The target is an ankyrin repeat and SOCS box protein 11-like sequence from Amniota, possibly a single domain of the full protein. Its binding site is a largely hydrophobic surface formed by several helices and the loops beside them.

Target sequence: ANVNMGKRLDTPLHAAARKSSVEVVVLLTDYGANLKSRNAEFKCALDLAIPNSKVEQALLLREGPANLAQLCRLCIRKHLGRSCLYAVPKLHLPEPLENFLLYR

The starting design is an 86-residue helical minibinder: SMLKFFKKMEKKIKKEVKKMKHKKELKEFIKKADSMSVEELKQLLEETKKDFKNAKNRDDMILKMHQILLTAFYLFKKIEEEKENQ

Predicted complex (target, then binder):
């Protein structure tokens, strides 16, 4: 990091977004990657995601310090319990939300 | 109890809604969803899935994704309420 270092470089989250690597984006964000970090072009990872892609939608669900979506996920999963693997698909949600609820 | 857990989390959810760009729309949505029956919430879930499919831009997509998640939250909260009232 490096407020004092001059140019900013791509972070691992930027690289994952460029490669459209949804699994890596999810992993990095679950381990606390900063979604607001900007590279030398002043772009965050979301700016690099292809519009309407799985990566864009995964980042949108995880943006910001507020975790409305995560609180909903916690409660939904708590209700469903051990059945989540089988019950979440039966809701027929859009794929990014199904993946989000299943930590995929 | 499960309902007590949901009510505790609902309080946190409402706090997070106040921080969002779409807070007015989400507050009105919560008020509507909280008043609905299980069957009405199932229908609302189908409606919000359709709205997401037709989302016009990134901001609209964000709002609709959260509305789907909130609808599922209120559906399961209502189910837990009905369990405790039996």
């Amino acid at each position: 990091a490096n407020v004092n270092m001059g140019k900013r470089l791509d972070t691992p989250l930027h690289a994952a977004a460029r490669k459209s690597s949804v699994e890596v984006v999810v992993l990095l964000t679950d381990y606390g990657a900063n979604l607001k970090s900007r590279n030398a072009e002043f772009k965050c990872a979301l700016d690099l995601a292809i519009p309407n892609s799985k990566v864009e939608q995964a980042l949108l669900l995880r943006e910001g310090p507020a975790n409305l979506a995560q609180l909903c996920r916690l409660c939904i999963r708590k209700h469903l319990g051990r059945s989540c693997l089988y019950a979440v698909p039966k809701l027929h949600l859009p794929e990014p939300l199904e993946n989000f609820l299943l930590y995929r | 109890s499960m309902l007590k857990f949901f009510k505790k989390m609902e309080k946190k959810i409402k706090k997070e809604v106040k921080k969002m760009k779409h807070k007015k729309e989400l507050k009105e949505f919560i008020k509507k969803a909280d008043s609905m029956s299980v069957e009405e919430l199932k229908q609302l879930l189908e409606e919000t899935k359709k709205d997401f499919k037709n989302a016009k831009n990134r901001d609209d997509m964000i709002l609709k994704m959260h509305q789907i998640l909130l609808t599922a939250f209120y559906l399961f909260k209502k189910i837990e309420e009905e369990k405790e009232n039996q």

All structures and outcomes here are computed, with each sequence change judged by a model's prediction of the interface and none measured. A letter with a number, such as L68, means a target residue, while binder residues go by position. Each variant is built on the running best and compared with it.

## Variant 1: positions 49, 69 and 79

The mutations are K to L at position 49, L to Y at 69 and I to N at 79. The lysine hydrogen-bonds to the backbone of L91 and H92, the leucine sits among A69, C72, L97 and F100, and the isoleucine touches H79. The variant ranks far worse, with no reliable binding pose. Tyrosine may crowd the hydrophobic pocket, and leucine cannot make lysine's hydrogen bonds.

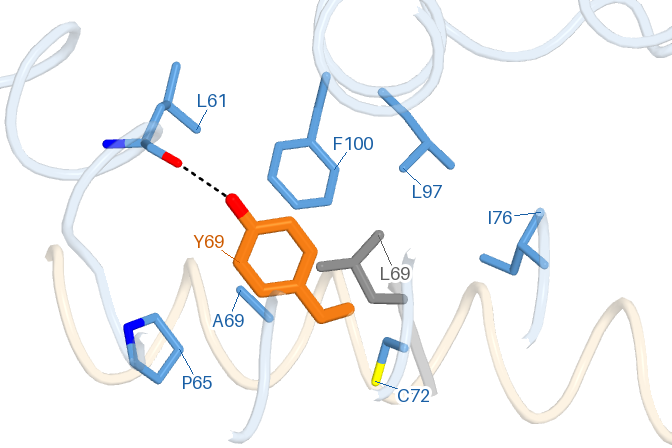
L to Y at position 69 near A69, C72, L97 and F100, with the old side chain gray, the new one orange and target residues blue. In every panel, a dashed line is a polar contact in that particular model; the description keeps to bonds found in a majority of the models.

## Variant 2: positions 13, 16 and 58

Next come I to L at position 13, E to K at 16 and R to I at 58. The first two originals rest on L68, and the arginine forms a salt bridge with E56. Predicted binding is about the same. The new leucine keeps the old contacts, the lysine hydrogen-bonds to the A66 backbone, and the isoleucine retains only L60. The salt bridge seems dispensable, or its loss is offset.

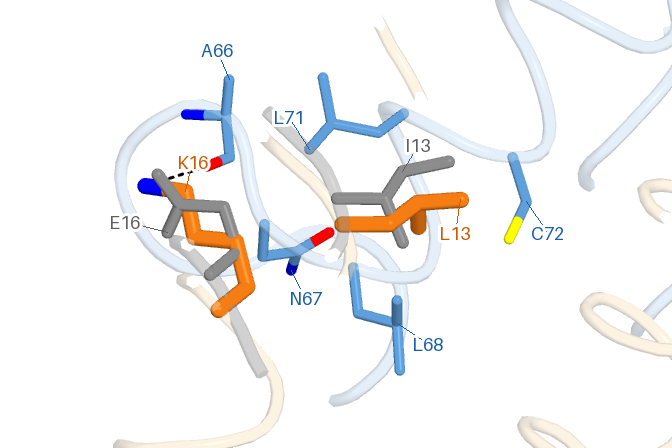
E to K at position 16 and I to L at 13, beside A66, L68 and L71.

## Variant 3: positions 68, 69 and 76

This variant has I to F at position 68, L to I at 69 and F to S at 76. The isoleucine touches P94 and L97, the leucine fills its pocket, and the phenylalanine spans I76, H79, L80 and L91. Predicted affinity decreases. Positions 68 and 69 shift their contacts, while serine reaches only H79, probably leaving hydrophobic surface uncovered.

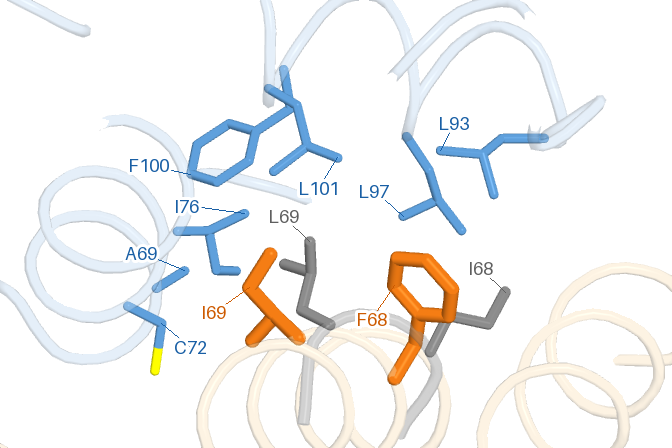
L to I at position 69 and I to F at 68, near C72, L93, L97 and F100.

## Variant 4: positions 6, 76 and 83

Here the mutations are F to L at positions 6 and 76, and K to F at 83. Both original rings lie against H79, which the lysine only grazes. The result ranks worse. Position 6 loses H79, position 76 loses L80 and L91, and the new phenylalanine finds no lasting partner. Leucine may lack the reach of the rings.

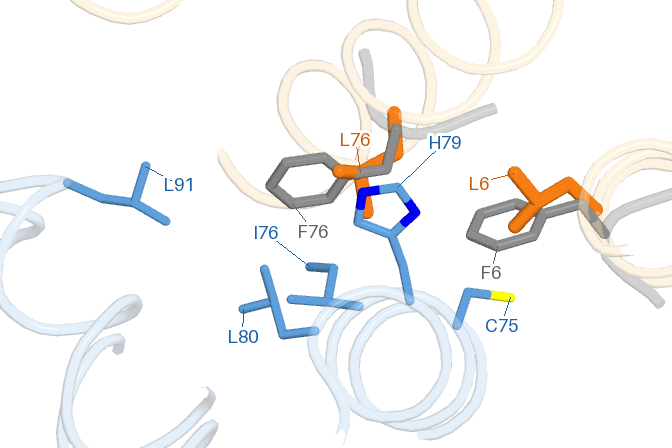
F to L at positions 76 and 6, around C75, I76, H79 and L80.

## Variant 5: positions 70, 76 and 80

L to F at position 70 joins F to Q at 76 and E to A at 80. The leucine touches C72, the phenylalanine covers the patch around I76, and the glutamate hydrogen-bonds to H79. Predicted affinity is essentially unchanged. The new ring adds L68, while glutamine lies along I76 and L80 and makes its own hydrogen bond to H79, perhaps replacing the glutamate's.

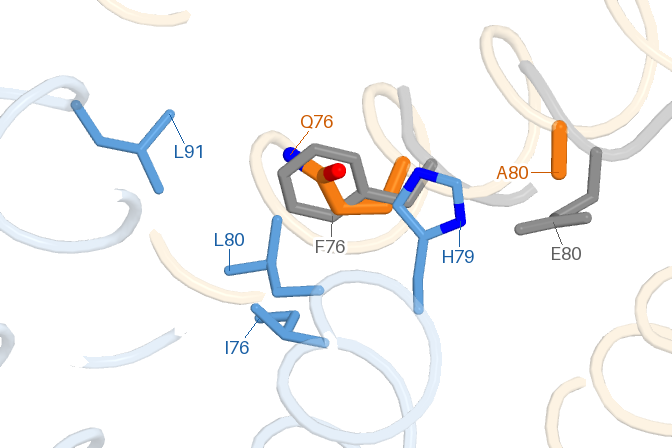
F to Q at position 76 and E to A at 80, beside I76, H79 and L80.

## Variant 6: positions 16, 20 and 69

The changes are E to I at position 16, M to L at 20 and L to R at 69. The first two originals contact L68, and the leucine nestles against L97 and F100. Predicted binding is far weaker, and the model cannot place the binder with confidence. Burying arginine's charge in a hydrophobic pocket is the likeliest cause.

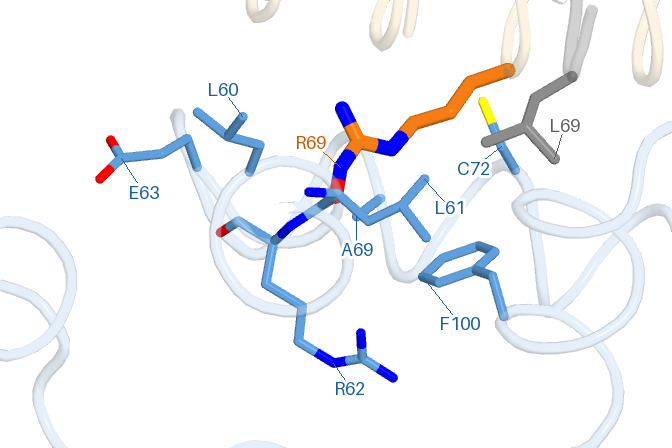
L to R at position 69, near L61, A69, C72 and F100.

## Variant 7: positions 43, 61 and 80

This one combines Q to K at position 43, M to K at 61 and E to A at 80. The glutamine has no stable contact, the methionine touches Q57, and the glutamate bonds to H79. It ranks worse, although lysine at 61 gains a salt bridge with E56 and a hydrogen bond to N52. The bond to H79 goes unreplaced this time, and lost contacts with L74, K78 and F100 suggest the binder shifts.

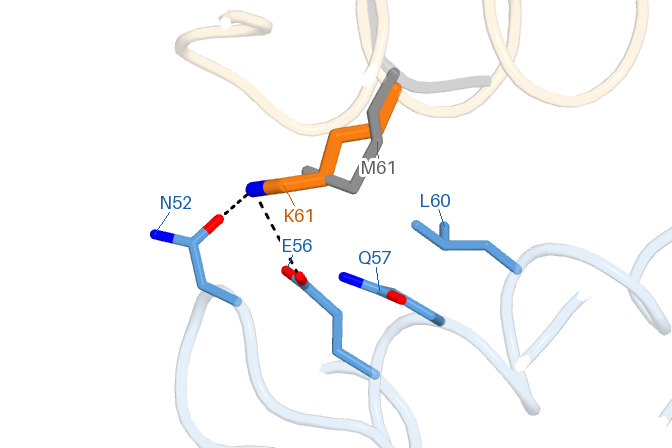
M to K at position 61, among N52, E56, Q57 and L60.

## Variant 8: positions 20, 45 and 80

The mutations are M to V at position 20, L to A at 45 and E to R at 80. The methionine rests on L68, the leucine brushes L91 and L93, and the glutamate pairs with H79. The ranking holds level. Valine and alanine make no lasting contact, suggesting that their predecessors add little. Arginine keeps a hydrogen bond to H79 despite the reversed charge.

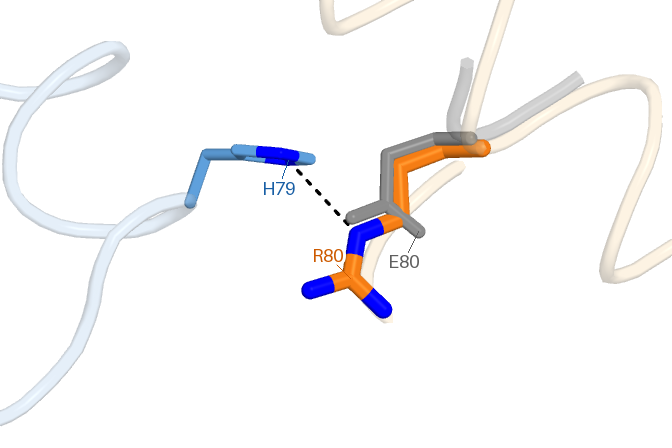
E to R at position 80, next to H79.

## Variant 9: positions 68, 69 and 83

I to M at position 68 and L to M at 69 come with K to Y at 83. The first two originals share L97, while the lysine skims H79. Together they are predicted to weaken binding. Both methionines keep the old partners and tyrosine makes no stable contact, so the cause is unclear. Flexible methionine may cost more to hold in place.

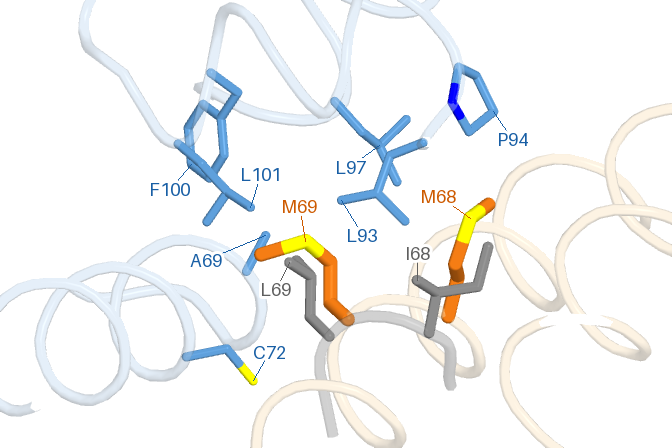
L to M at position 69 and I to M at 68, near C72, P94, L97 and F100.

## Variant 10: positions 5, 52 and 58

Now the changes are F to W at position 5, F to L at 52 and R to F at 58. The phenylalanine at 5 lies on L74, C75 and K78, the one at 52 on P94, and the arginine pairs with E56. Predicted affinity decreases sharply, and no dependable pose emerges. Variant 2 tolerated losing the salt bridge, so added bulk or the missing ring at 52 seems a likelier explanation.

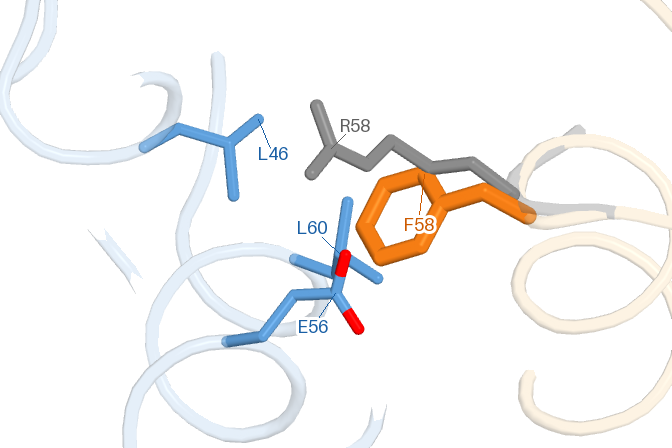
R to F at position 58 near L46, E56 and L60, with the variant overlaid on the earlier design's pose.

## Variant 11: positions 19, 52 and 76

K to E at position 19 accompanies F to Y at both 52 and 76. The lysine has no regular partner, while the rings contact P94 and the patch around H79, respectively. This variant ranks better and becomes the running best. Tyrosine at 52 stays on P94, and tyrosine at 76 keeps I76, H79 and L80. Hydroxyls may suit these edges of the site, but the contacts do not explain the gain.

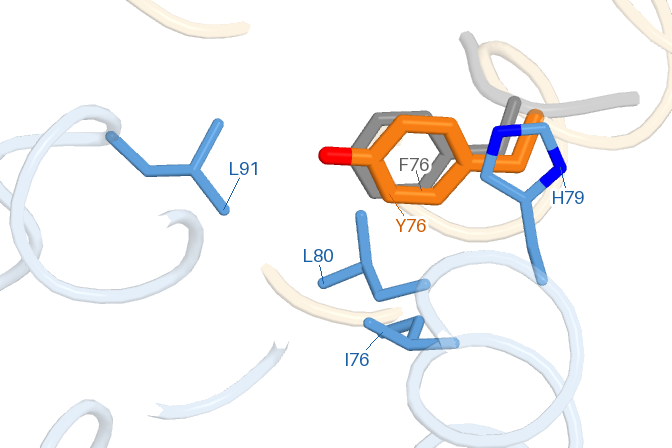
F to Y at position 76, beside I76, H79, L80 and L91.

## Variant 12: positions 5, 72 and 80

The mutations are F to Y at position 5, A to F at 72 and E to T at 80. The phenylalanine touches L74, C75 and K78, the alanine only I76, and the glutamate H79. Predicted binding is weaker. Tyrosine gives up L74, and threonine loses the hydrogen bond. The ring at 72 reaches L91 and L93 but may crowd position 49, which slips off L93 and P94.

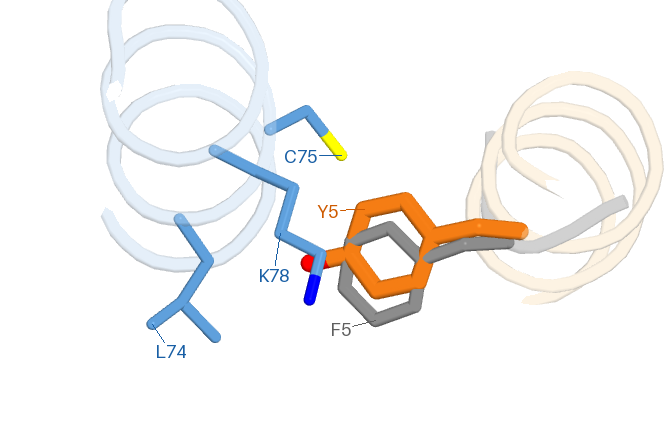
F to Y at position 5, near L74, C75 and K78.

## Variant 13: positions 65, 69 and 73

This variant carries M to I at position 65, L to V at 69 and F to Q at 73. The methionine contacts L61 and L97, the leucine its pocket, and the phenylalanine C75. It ranks far worse. Isoleucine loses L97, valine no longer reaches A69 or F100, and glutamine lies against C72 and C75. The center of the interface is probably underfilled.

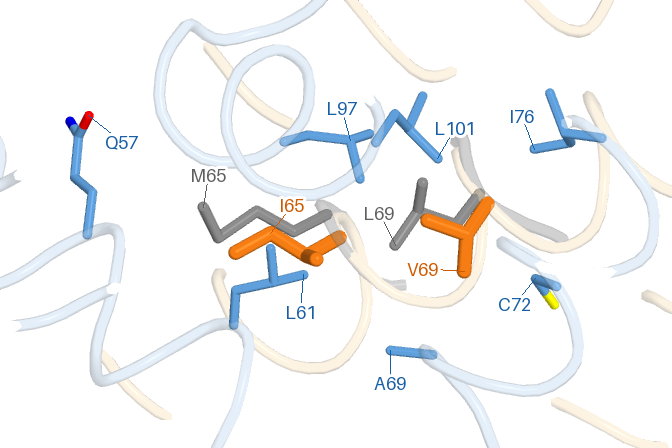
L to V at position 69 and M to I at 65, near L61, A69, C72 and L97.

## Variant 14: positions 5, 61 and 72

F to Y at position 5 returns, with M to Q at 61 and A to L at 72. The originals touch the surface around C75, Q57 and I76, respectively. Predicted affinity increases, and all three mutations are carried forward. Tyrosine keeps C75 and K78, and glutamine only skims N52 and Q57. Leucine extends to L91 and L93, plausibly filling space that alanine left open, though its effect is not isolated.

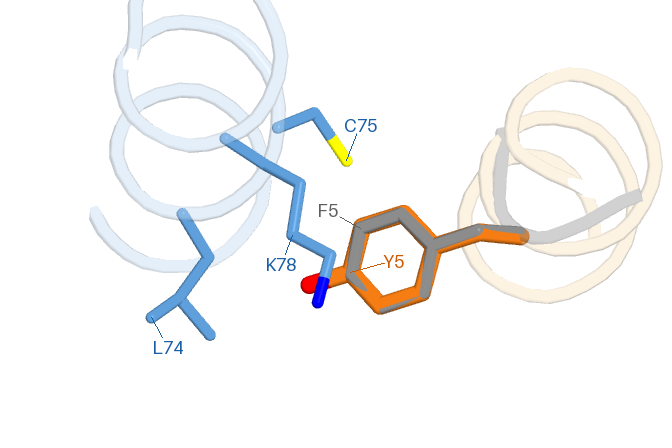
F to Y at position 5, alongside L74, C75 and K78.

## Variant 15: positions 5, 41 and 61

Next are Y to R at position 5, L to I at 41 and Q to S at 61. The tyrosine lies on C75 and K78, the leucine has no stable target contact, and the glutamine grazes N52 and Q57. The combination is predicted to weaken binding. Arginine loses C75 and brings a positive charge close to K78, which likely repels it.

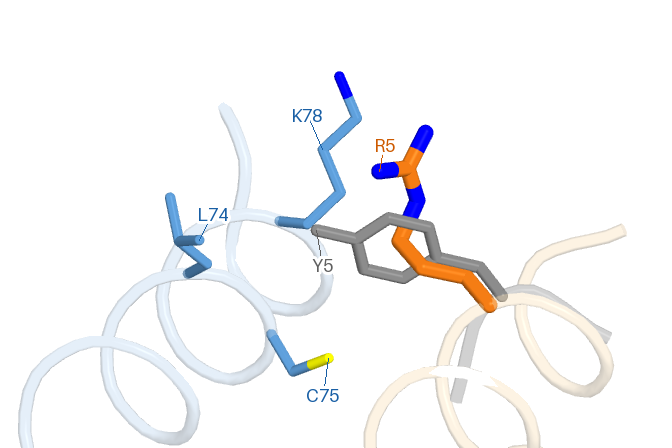
Y to R at position 5, close to L74, C75 and K78.

## Variant 16: positions 45, 76 and 80

The changes are L to H at position 45, Y to R at 76 and E to K at 80. The leucine brushes L93, the tyrosine covers I76, H79 and L80, and the glutamate bonds to H79. Predicted binding is much weaker. Arginine loses I76, and lysine makes no hydrogen bond to H79. Neighboring positive charges probably suit this partly hydrophobic patch poorly.

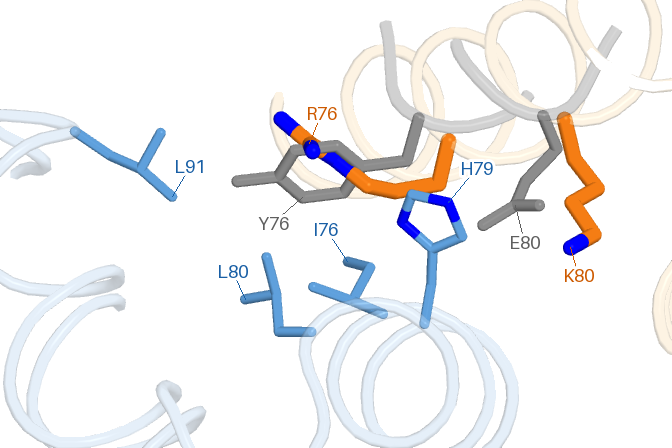
Y to R at position 76 and E to K at 80, around I76, H79 and L80.

## Variant 17: positions 49, 72 and 73

Here K to Y at position 49 comes with L to F at 72 and F to T at 73. The lysine bonds to the backbone of L91 and H92, the leucine contacts I76, L91 and L93, and the phenylalanine covers C75. The variant ranks far worse and has no trustworthy pose. Two new rings may compete for room near L93, while the lysine's hydrogen bonds are given up.

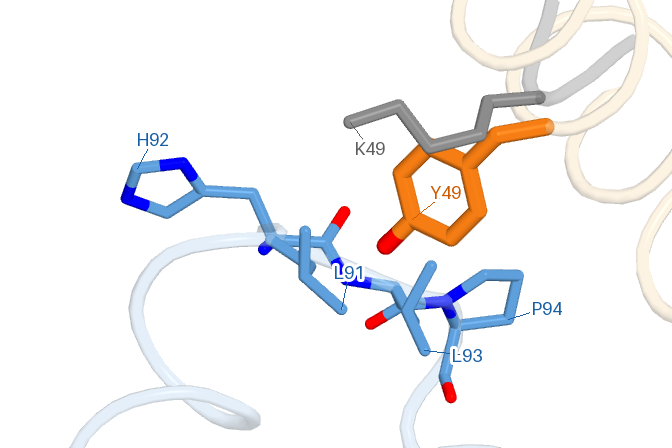
K to Y at position 49 near L91, H92, L93 and P94, with the variant overlaid on the earlier design's pose.

## Variant 18: positions 26, 72 and 76

The mutations are L to E at position 26, L to R at 72 and Y to E at 76. The leucine at 26 grazes L68, while the other two originals share I76. Predicted affinity decreases steeply. Arginine lies against I76 and L91, and glutamate hydrogen-bonds to H79 but abandons I76 and L80. Placing charges on this hydrophobic surface likely costs more than the new bond returns.

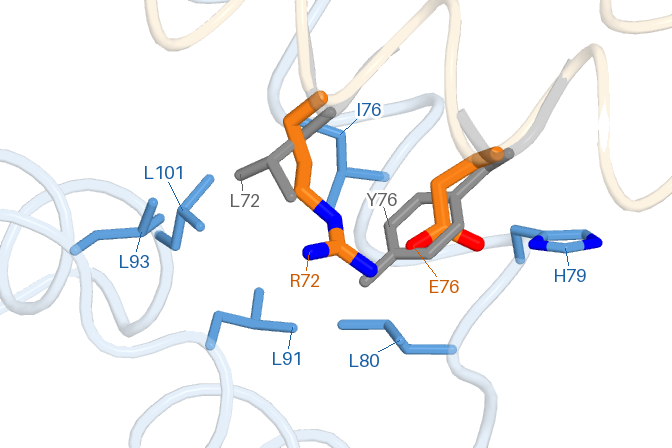
L to R at position 72 and Y to E at 76, near I76, H79, L80 and L91.

## What the target wants

The best design overall is variant 14, which includes the mutations of variant 11 and ranks far better than the start, with a confidently predicted interface.

Final sequence: SMLKYFKKMEKKIKKEVKEMKHKKELKEFIKKADSMSVEELKQLLEETKKDYKNAKNRDDQILKMHQILLTLFYLYKKIEEEKENQ

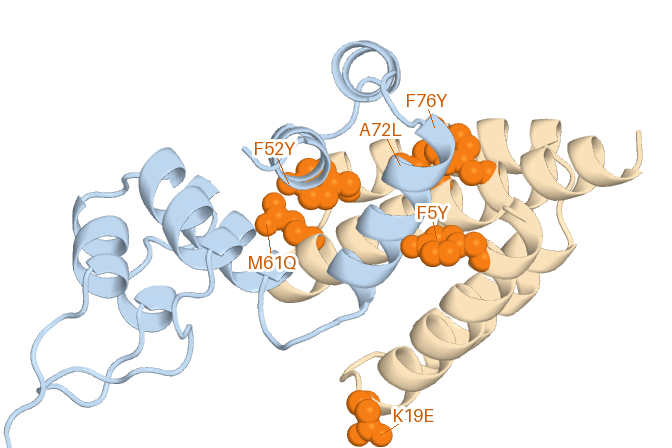
The final complex, with the target pale blue, the binder pale orange and side chains that differ from the start as orange spheres.

Since mutations always came in groups, these preferences are inferences. The predictions favor a hydrophobic center on the binder's fourth helix, with methionine at 65, isoleucine at 68, phenylalanine at 73 and especially leucine at 69, where every replacement appeared in a lower-ranking variant. At 72 they favor leucine, which reaches I76, L91 and L93.

Around that center, they favor aromatic rings at 5, 6, 52 and 76. In the final model, tyrosine at 52 also hydrogen-bonds to Q57, and glutamine was tolerated at 76 in one combination. Lysine at 49 and a hydrogen-bond partner for H79 look worth keeping, while positions 13, 16 and 20 allow some variation.

The predictions disfavor charges at 69, 72 and 76, a positive charge facing K78, rings at 49, 69 or 72, and smaller side chains that leave the hydrophobic center unfilled.